A lysine near the end of a helix marks this site on cyanate hydratase from Synechococcus sp., beside a patch of nonpolar side chains edged with charges.

Target sequence: MTSAITEQLLKAKKAKGITFTELEQLLGRDEVWIASVFYRQSTASPEEAEKLLTALGLDLALADELTTPPVKGCLEPVIPTDPLIYRFYEIMQVYGLPLKDVIQEKFGDGIMSAIDFTLDVDKVEDPKGDRVKVTMCGKFLAYKKW

Starting antibody Fv: VH: QVQLQESGPGLVKPSETLSLTCTVSGFSIKNHNWHWVRQAPGKGLEWLGVIISQRNKIYNTPFTSRLTISVDTSKNQFSLKLSSVTAADTAVYYCARDRIFYLDHWGQGTLVTVSS VL: EIVLTQSPDFQSVTPKEKVTITCRASQSIGKNLHWYQQKPDQSPKLLIKHAKTLESGIPSRFSGSGSGTDFTLTINSLEAEDAATYYCQQGESSRLTFGQGTKLEIK

A model of the two together, with the target as the first chain:
């Protein structure tokens, strides 16, 4: 589920050989967040949109779309078939209930925010094979009583 | 390998138009943004402007009325025109390739002298 | 306009010594500060991008540091071939600006 602007952004990025890590240096935002702008899951400010589009050599008229809040949720509501994405789905299938139990034991009845939230990806070098490290940190939001 | 070469007349009369061309080899001009920078004798570097993907142009404010940057994709070249020149426009002119608002490849430079 | 001020304007230095050049921006530019070397009668050459990252092929005796408004280029153990003028350049805006330059000469 990719929009026309997502395809334009990705094509320009590839043509220029620019990485998300390099865009992080330009914009001062985390590379995963910048990727989420590309996939229309986050909204850029007018300044961020102008910098991004200029760096990618794209029409500045596209800023109108990048600065408009998108519809969130770009995956189909089915089990993902991409092997990398599926492994995150499988982690929740296996460990979701243990995670919920441990989190609520520490914090009480509530959820971890995906709004007041950060998501970071790192490479952990290992002689036996490099590891993907995903760090999620979100505000705990207790359910209110009424 | 990306190589850039400036060319054009080395002498221009006052009030006339300075015109330079940068020939890009080893790389398609379509895939990057392209800058002009100049350096008056004994002075520092002065950014003139950029052409973004063949169309959008951003010029340094003092040059907005006199400067035109254009692209000829069929020749893999981009060009500079600076109108109404004076002795103050005497400088070495460089073309350069943009990455993320830094210049990773520069031409050799060409001296343009504005004199009667 | 983002103004970059380099210090010093000129420095006469002895080989093998450590050299430090500073660049101060008139407003925060994050890490969007780049350094160039220009030898006499040559075009500028990119040394350091994004304040700290060495360009491919640049000797490890060159290093950069800083963020925000204050940036430093360091040459550890100066060599004779390092005699040149050094420029900082900001890329926070698509309207680039350069510092005034720092000329290094060998004693």
């Amino acid at each position: 589920m990719t929009s026309a602007i997502t395809e334009q952004l990705l094509k320009a990025k590839k043509a220029k050989g620019i990485t998300f890590t390099e865009l992080e240096q330009l914009l001062g935002r985390d590379e995963v967040w910048i990727a989420s702008v590309f996939y229309r899951q986050s909204t850029a400010s007018p300044e961020e949109a102008e910098k991004l589009l200029t760096a990618l050599g794209l029409d500045l008229a596209l800023a109108d779309e990048l600065t408009t809040p998108p519809v969130k949720g770009c995956l189909e509501p089915v089990i993902p078939t991409d092997p990398l994405i599926y492994r995150f789905y499988e982690i929740m299938q296996v460990y979701g209930l243990p995670l919920k139990d441990v989190i609520q034991e520490k914090f009480g009845d509530g959820i971890m925010s995906a709004i007041d939230f950060t998501l970071d990806v790192d490479k952990v070098e290992d002689p036996k094979g490099d590891r993907v490290k995903v760090t999620m940190c979100g505000k705990f939001l207790a359910y209110k009583k009424w | 390998q990306v190589q850039l070469q400036e060319s054009g007349p080395g002498l221009v009369k006052p009030s006339e138009t300075l015109s330079l061309t940068c020939t890009v080899s080893g790389f398609s001009i379509k895939n990057h943004n392209w800058h002009w920078v100049r350096q008056a004798p004994g002075k520092g570097l002065e950014w003139l402007g950029v052409i973004i993907s063949q169309r959008n142009k951003i010029y340094n404010t003092p040059f907005t009325s006199r400067l035109t940057i254009s692209v000829d994709t069929s020749k893999n070249q981009f060009s500079l025109k600076l109108s109404s020149v004076t002795a103050a426009d005497t400088a070495v002119y460089y073309c350069a390739r943009d990455r993320i608002f830094y210049l990773d490849h520069w031409g050799q430079g060409t001296l343009v002298t504005v004199s009667s | 306009e983002i103004v970059l001020t380099q210090s010093p304007d000129f420095q006469s230095v002895t080989p093998k010594e450590k050299v430090t050049i500073t660049c101060r921006a008139s407003q925060s530019i994050g890490k969007n500060l780049h350094w160039y070397q220009q030898k006499p009668d040559q075009s500028p050459k990119l040394l350091i991008k994004h304040a700290k990252t060495l360009e491919s092929g640049i000797p490890s005796r060159f290093s950069g540091s800083g963020s925000g408004t204050d940036f430093t280029l360091t040459i550890n153990s100066l060599e004779a071939e390092d005699a040149a003028t050094y420029y900082c350049q900001q890329g926070e805006s698509s309207r680039l600006t350069f510092g005034q330059g720092t000329k290094l000469e060998i004693k």

All structures and binding changes here are computed, not measured. H: and L: mark the antibody's heavy and light chains, unprefixed residues are the target's, and numbering is sequential along each chain.

Problem: L:Asn32 hydrogen-bonds to the backbone of Leu26. Does the replacement L:Asn32Glu help predicted binding, hurt it, or do neither?

Solution: It hurts badly, and no reliable pose emerges. Glutamate is longer and cannot donate a hydrogen bond, so it may suit this backbone contact poorly.

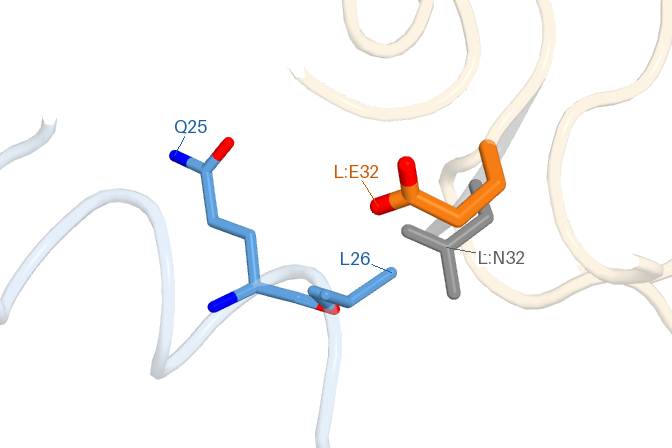
L:Asn32Glu, with the old side chain gray, the new one orange, and target residues Gln25 and Leu26 blue. In every panel, a dashed line is a polar contact in that particular model; the text follows the consensus of the predictions, so the two can differ.

Problem: H:Arg99 forms a salt bridge with Glu22 and hydrogen-bonds to the Lys16 and Gly17 backbone, while L:Asn32 bonds to Leu26. What does H:Arg99Tyr/L:Asn32Phe do to predicted affinity?

Solution: It reduces it sharply. The antibody cannot be placed with confidence, so contacts cannot tell us which replacement is responsible.

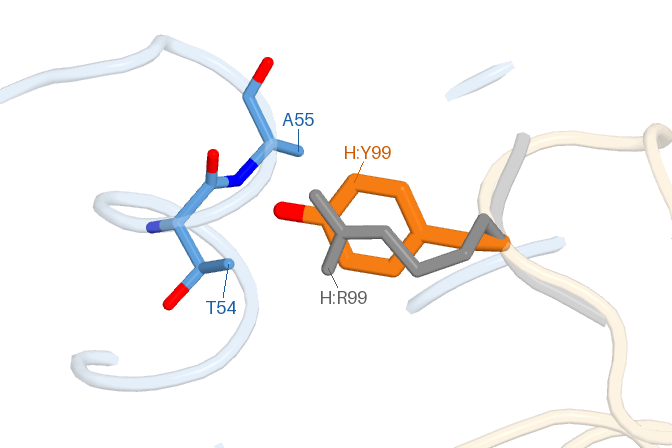
H:Arg99Tyr with Thr54 and Ala55, the old binder laid onto the new pose.

Problem: H:Asn33 hydrogen-bonds to the Thr54 backbone, and H:Arg99 holds Lys16, Gly17 and Glu22. Is H:Asn33His/H:Arg99Tyr a weaker or stronger partner?

Solution: Neither, by prediction, so the start remains the working design. H:His33 bonds to Lys16 and rests against Ala55, while H:Tyr99 bonds to Glu22 and the Gly17 backbone. These contacts may offset the lost salt bridge and reduced packing nearby.

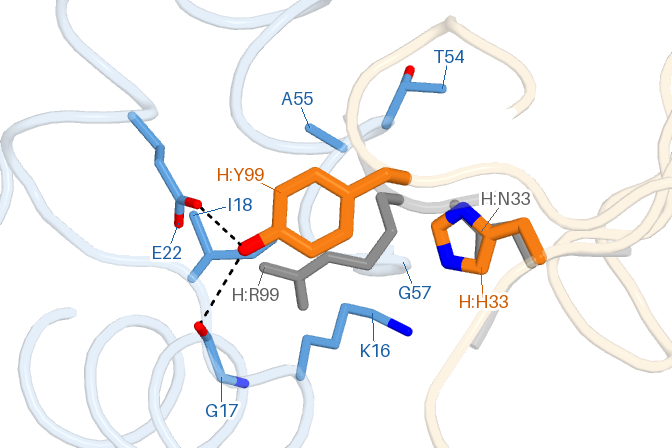
H:Asn33His/H:Arg99Tyr with Lys16, Gly17, Glu22, Thr54 and Ala55.

Problem: H:Asn33Val removes the amide that bonds to the Thr54 backbone. Will the target be bound less tightly?

Solution: No, about equally tightly in the model. Valine only grazes the target, but new contacts elsewhere, with Leu60 and Lys51, may compensate.

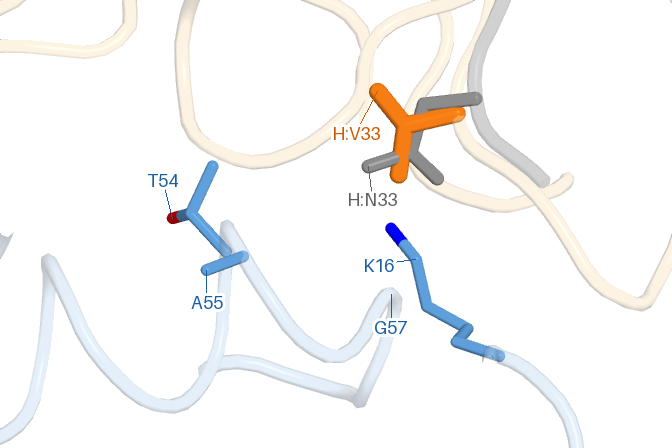
H:Asn33Val with Lys16, Thr54, Ala55 and Gly57.

Problem: H:Ile100 nestles against Ile18, Glu22 and Leu26. How would you rate H:Ile100Tyr: helpful, harmful or neutral?

Solution: Very harmful to predicted binding, with no dependable pose. The space probably cannot hold a large aromatic ring.

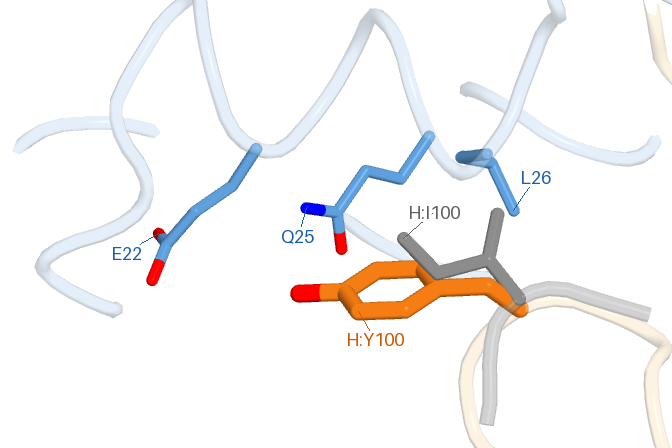
H:Ile100Tyr with Glu22, Gln25 and Leu26, the old binder laid onto the new pose.

Problem: H:Asn33 bonds to the Thr54 backbone, and H:Ile52 lies against Thr54 and Gly57. What does H:Asn33Glu/H:Ile52Leu do to affinity?

Solution: It lowers predicted affinity slightly. H:Glu33 forms a salt bridge with Lys16, but H:Leu52 hardly reaches Thr54. The lost packing may outweigh the new charge pair.

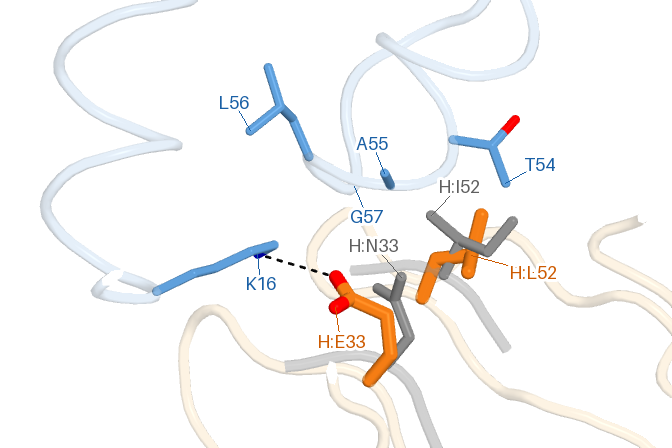
H:Asn33Glu/H:Ile52Leu with Lys16, Thr54 and Gly57.

Problem: H:Asn56 only brushes Leu58, Asp59 and Leu60, while H:Arg99 engages Lys16, Gly17 and Glu22. Is H:Asn56Arg/H:Arg99His a weaker or stronger partner?

Solution: Stronger, the model suggests, and it becomes the working design. H:Arg56 hydrogen-bonds to Thr54 and lies along Leu60, while H:His99 meets Ile18 and hydrogen-bonds to Glu22. Arginine's reach and histidine's compact polar ring may both contribute, but the trial does not separate them.

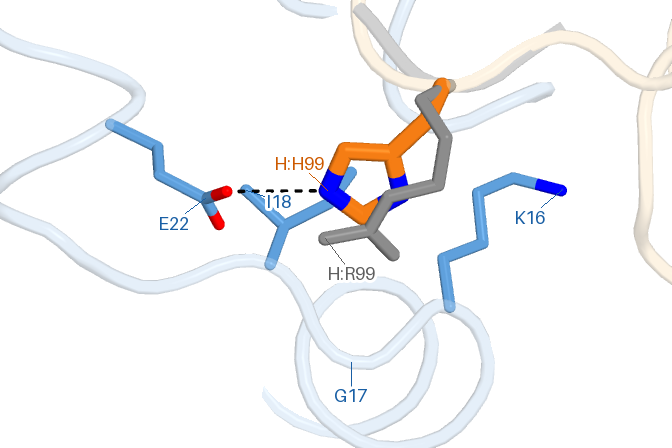
H:Arg99His with Lys16, Gly17, Ile18 and Glu22.

Problem: L:Gly30 makes no lasting contact, and L:Glu92 forms a salt bridge with Lys51. Will L:Gly30Arg/L:Glu92Asp loosen binding?

Solution: No, predicted binding is about the same, and the pair is not kept. L:Asp92 retains the bridge and bonds to Lys51 through its own backbone, but sits near Glu47, while L:Arg30 approaches Lys51. These like charges may cancel any gain.

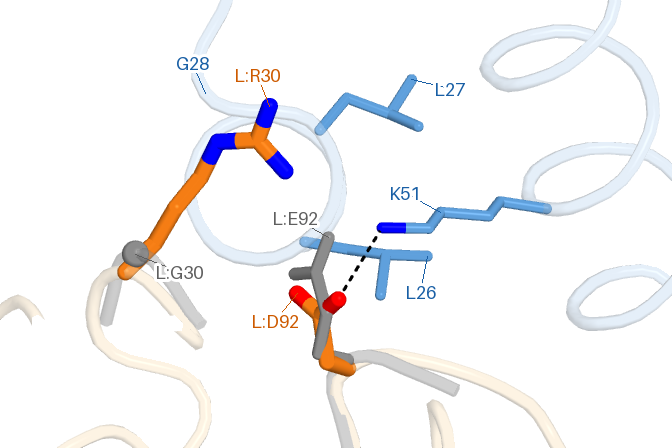
L:Gly30Arg/L:Glu92Asp with Leu26, Leu27, Gly28 and Lys51.

Problem: H:His99 contacts Ile18 and Glu22, and L:Glu92 pairs with Lys51. Does H:His99Ser/L:Glu92Tyr help, hurt, or make no difference?

Solution: It hurts predicted binding. H:Ser99 and L:Tyr92 bond only through their backbones, to Lys16 and Lys51 respectively. Losing the histidine's contacts, the Lys51 salt bridge, or both could explain the drop.

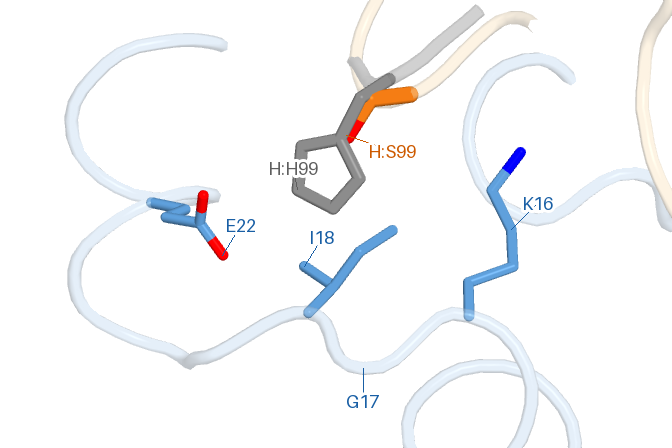
H:His99Ser with Lys16, Gly17, Ile18 and Glu22.

Problem: H:Ser53 bonds to Lys16 and touches Gly57, while H:Arg56 bonds to Thr54 and touches Leu60. What does H:Ser53Asn/H:Arg56Met do to affinity?

Solution: It reduces computed affinity. H:Asn53 adds a bond to the Gly57 backbone, and H:Met56 keeps only Leu60. Thr54 loses its contacts with H:Asn33, H:Ile52 and the replaced arginine, a plausible cause.

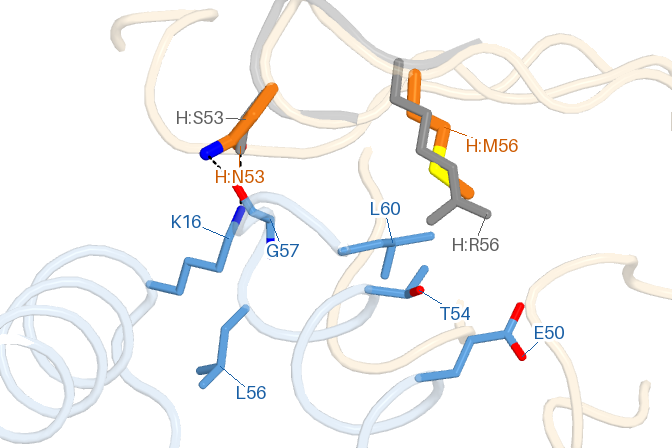
H:Ser53Asn/H:Arg56Met with Lys16, Thr54, Gly57 and Leu60.

Problem: H:Ile58 just skims Thr54. Is the H:Ile58Leu variant a weaker or stronger partner?

Solution: Apparently neither in the model, so the working design stands. Leucine makes no persistent contact, suggesting that this position is peripheral.

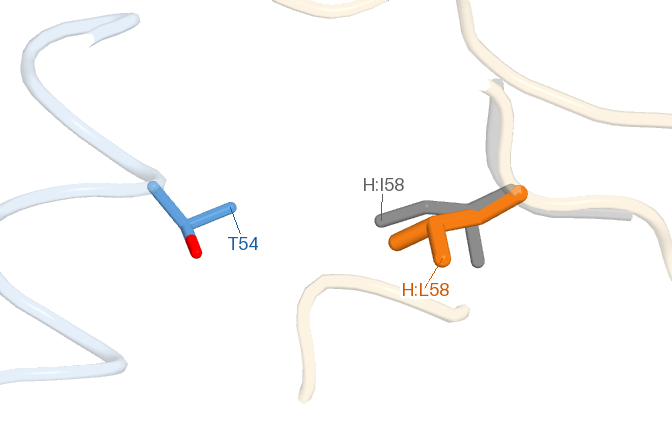
H:Ile58Leu with Thr54.

Problem: H:Asn33 bonds to the Thr54 backbone, and H:Ile100 sits by Ile18 and Leu26. Will the target be held less tightly after H:Asn33Gln/H:Ile100Val?

Solution: No, slightly more tightly by prediction, and both replacements are carried forward. H:Gln33 hydrogen-bonds to Lys16, and H:Val100 still meets Ile18 and Leu26. Salt bridges appear from H:Arg56 to Glu50 and from H:Asp98 to Lys16, so the gain may reflect a resettling of the interface.

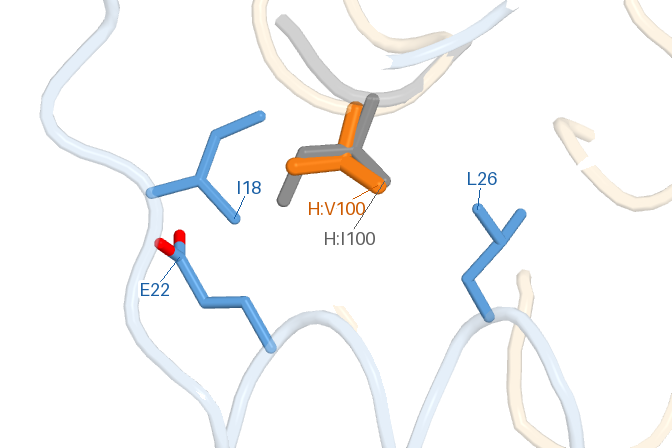
H:Ile100Val with Ile18, Glu22 and Leu26.

Problem: H:Gln33 bonds to Lys16, and H:Arg56 engages Glu50, Thr54 and Leu60. Is H:Gln33Phe/H:Arg56Tyr helpful, harmful or neutral?

Solution: Severely harmful to predicted binding. H:Phe33 lies against Lys16, Ala55 and Gly57, and H:Tyr56 against Leu60. Ring packing apparently cannot replace the lost hydrogen bonds and salt bridge.

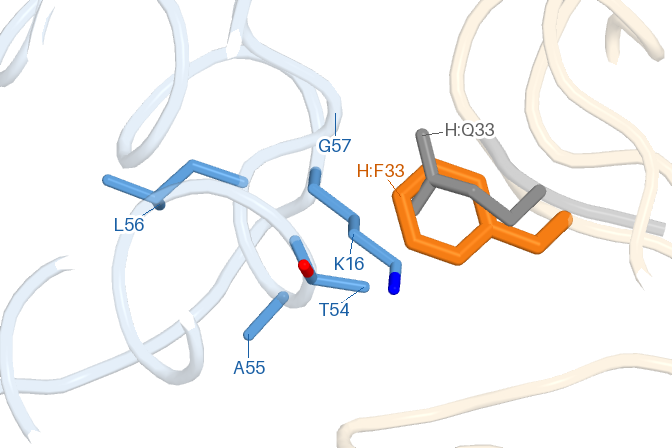
H:Gln33Phe with Lys16, Thr54, Ala55 and Gly57.

Problem: L:His50 leans on Gln25. What does L:His50Ser do to affinity?

Solution: It raises predicted affinity slightly and joins the working design. Serine still touches Gln25, and L:Asn32 gains packing against Leu26, although H:Tyr102 loses a bond to Glu22. The smaller side chain may let the light chain settle closer.

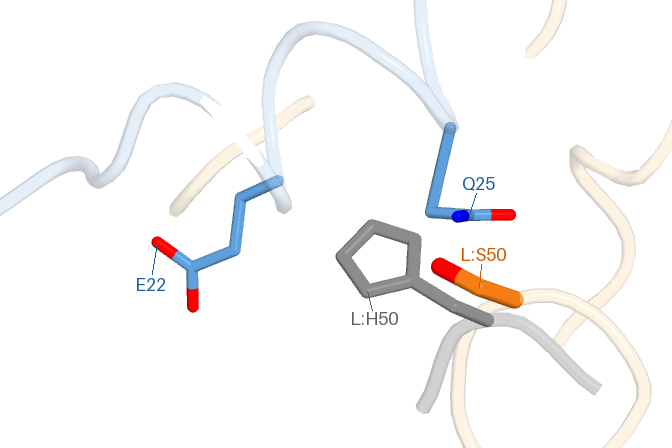
L:His50Ser with Glu22 and Gln25.

Problem: H:Gln33Met removes the amide that bonds to Lys16. Will the target be bound less tightly?

Solution: No, about equally tightly by prediction, and glutamine stays. Methionine rests against Thr54 and Ala55, perhaps balancing the loss of that bond and of the salt bridges to Glu50 and Lys16.

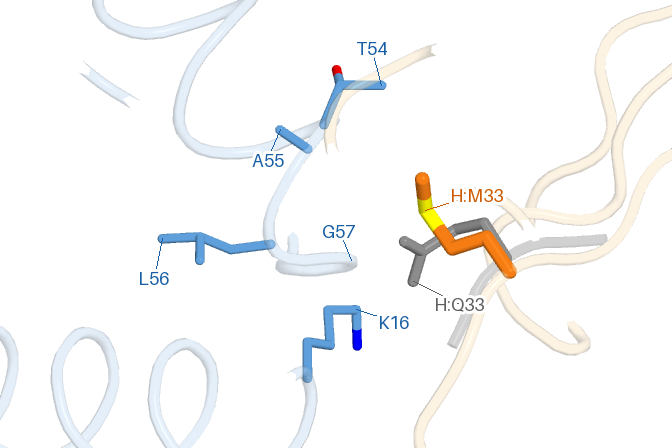
H:Gln33Met with Lys16, Thr54 and Ala55.

The best design overall carries H:Asn33Gln/H:Asn56Arg/H:Arg99His/H:Ile100Val/L:His50Ser. It is predicted to bind far better than the start, with moderate confidence in the modelled interface.

Final sequence: VH: QVQLQESGPGLVKPSETLSLTCTVSGFSIKNHQWHWVRQAPGKGLEWLGVIISQRRKIYNTPFTSRLTISVDTSKNQFSLKLSSVTAADTAVYYCARDHVFYLDHWGQGTLVTVSS VL: EIVLTQSPDFQSVTPKEKVTITCRASQSIGKNLHWYQQKPDQSPKLLIKSAKTLESGIPSRFSGSGSGTDFTLTINSLEAEDAATYYCQQGESSRLTFGQGTKLEIK

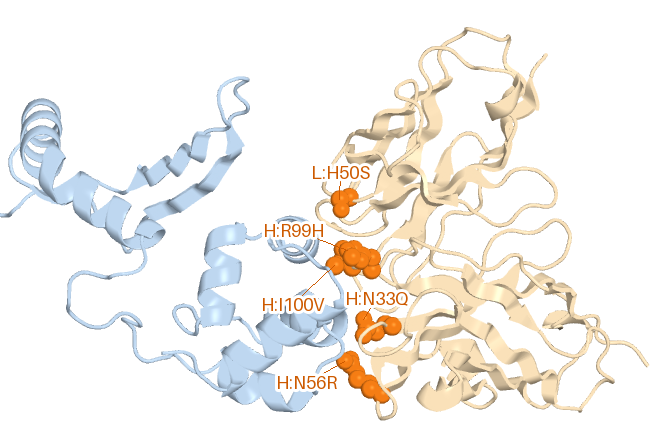
The final complex, with the target pale blue, the binder pale orange, and side chains that differ from the start as orange spheres.

The predictions favor a nonpolar center ringed by polar partners. In the center, H:Phe101, never varied, covers Leu26, Thr54 and Ala55, while a compact branched side chain at H:100 meets Ile18. Around them, they favor arginine at H:56, long enough to span Glu50, Thr54 and Leu60, together with histidine at H:99 for Ile18 and Glu22. Lys16 is served by H:Asp98 and H:Gln33, although H:33 also accepts valine or methionine. On the light chain, the preferences are asparagine at L:32 for the Leu26 backbone, an acid at L:92 for Lys51 and, mildly, serine at L:50.

The predictions argue against tyrosine at H:100 and glutamate at L:32. Less certainly, because these came in pairs, they also disfavor phenylalanine at L:32 and trading away the polar side-chain contacts of H:56, H:99 and L:92.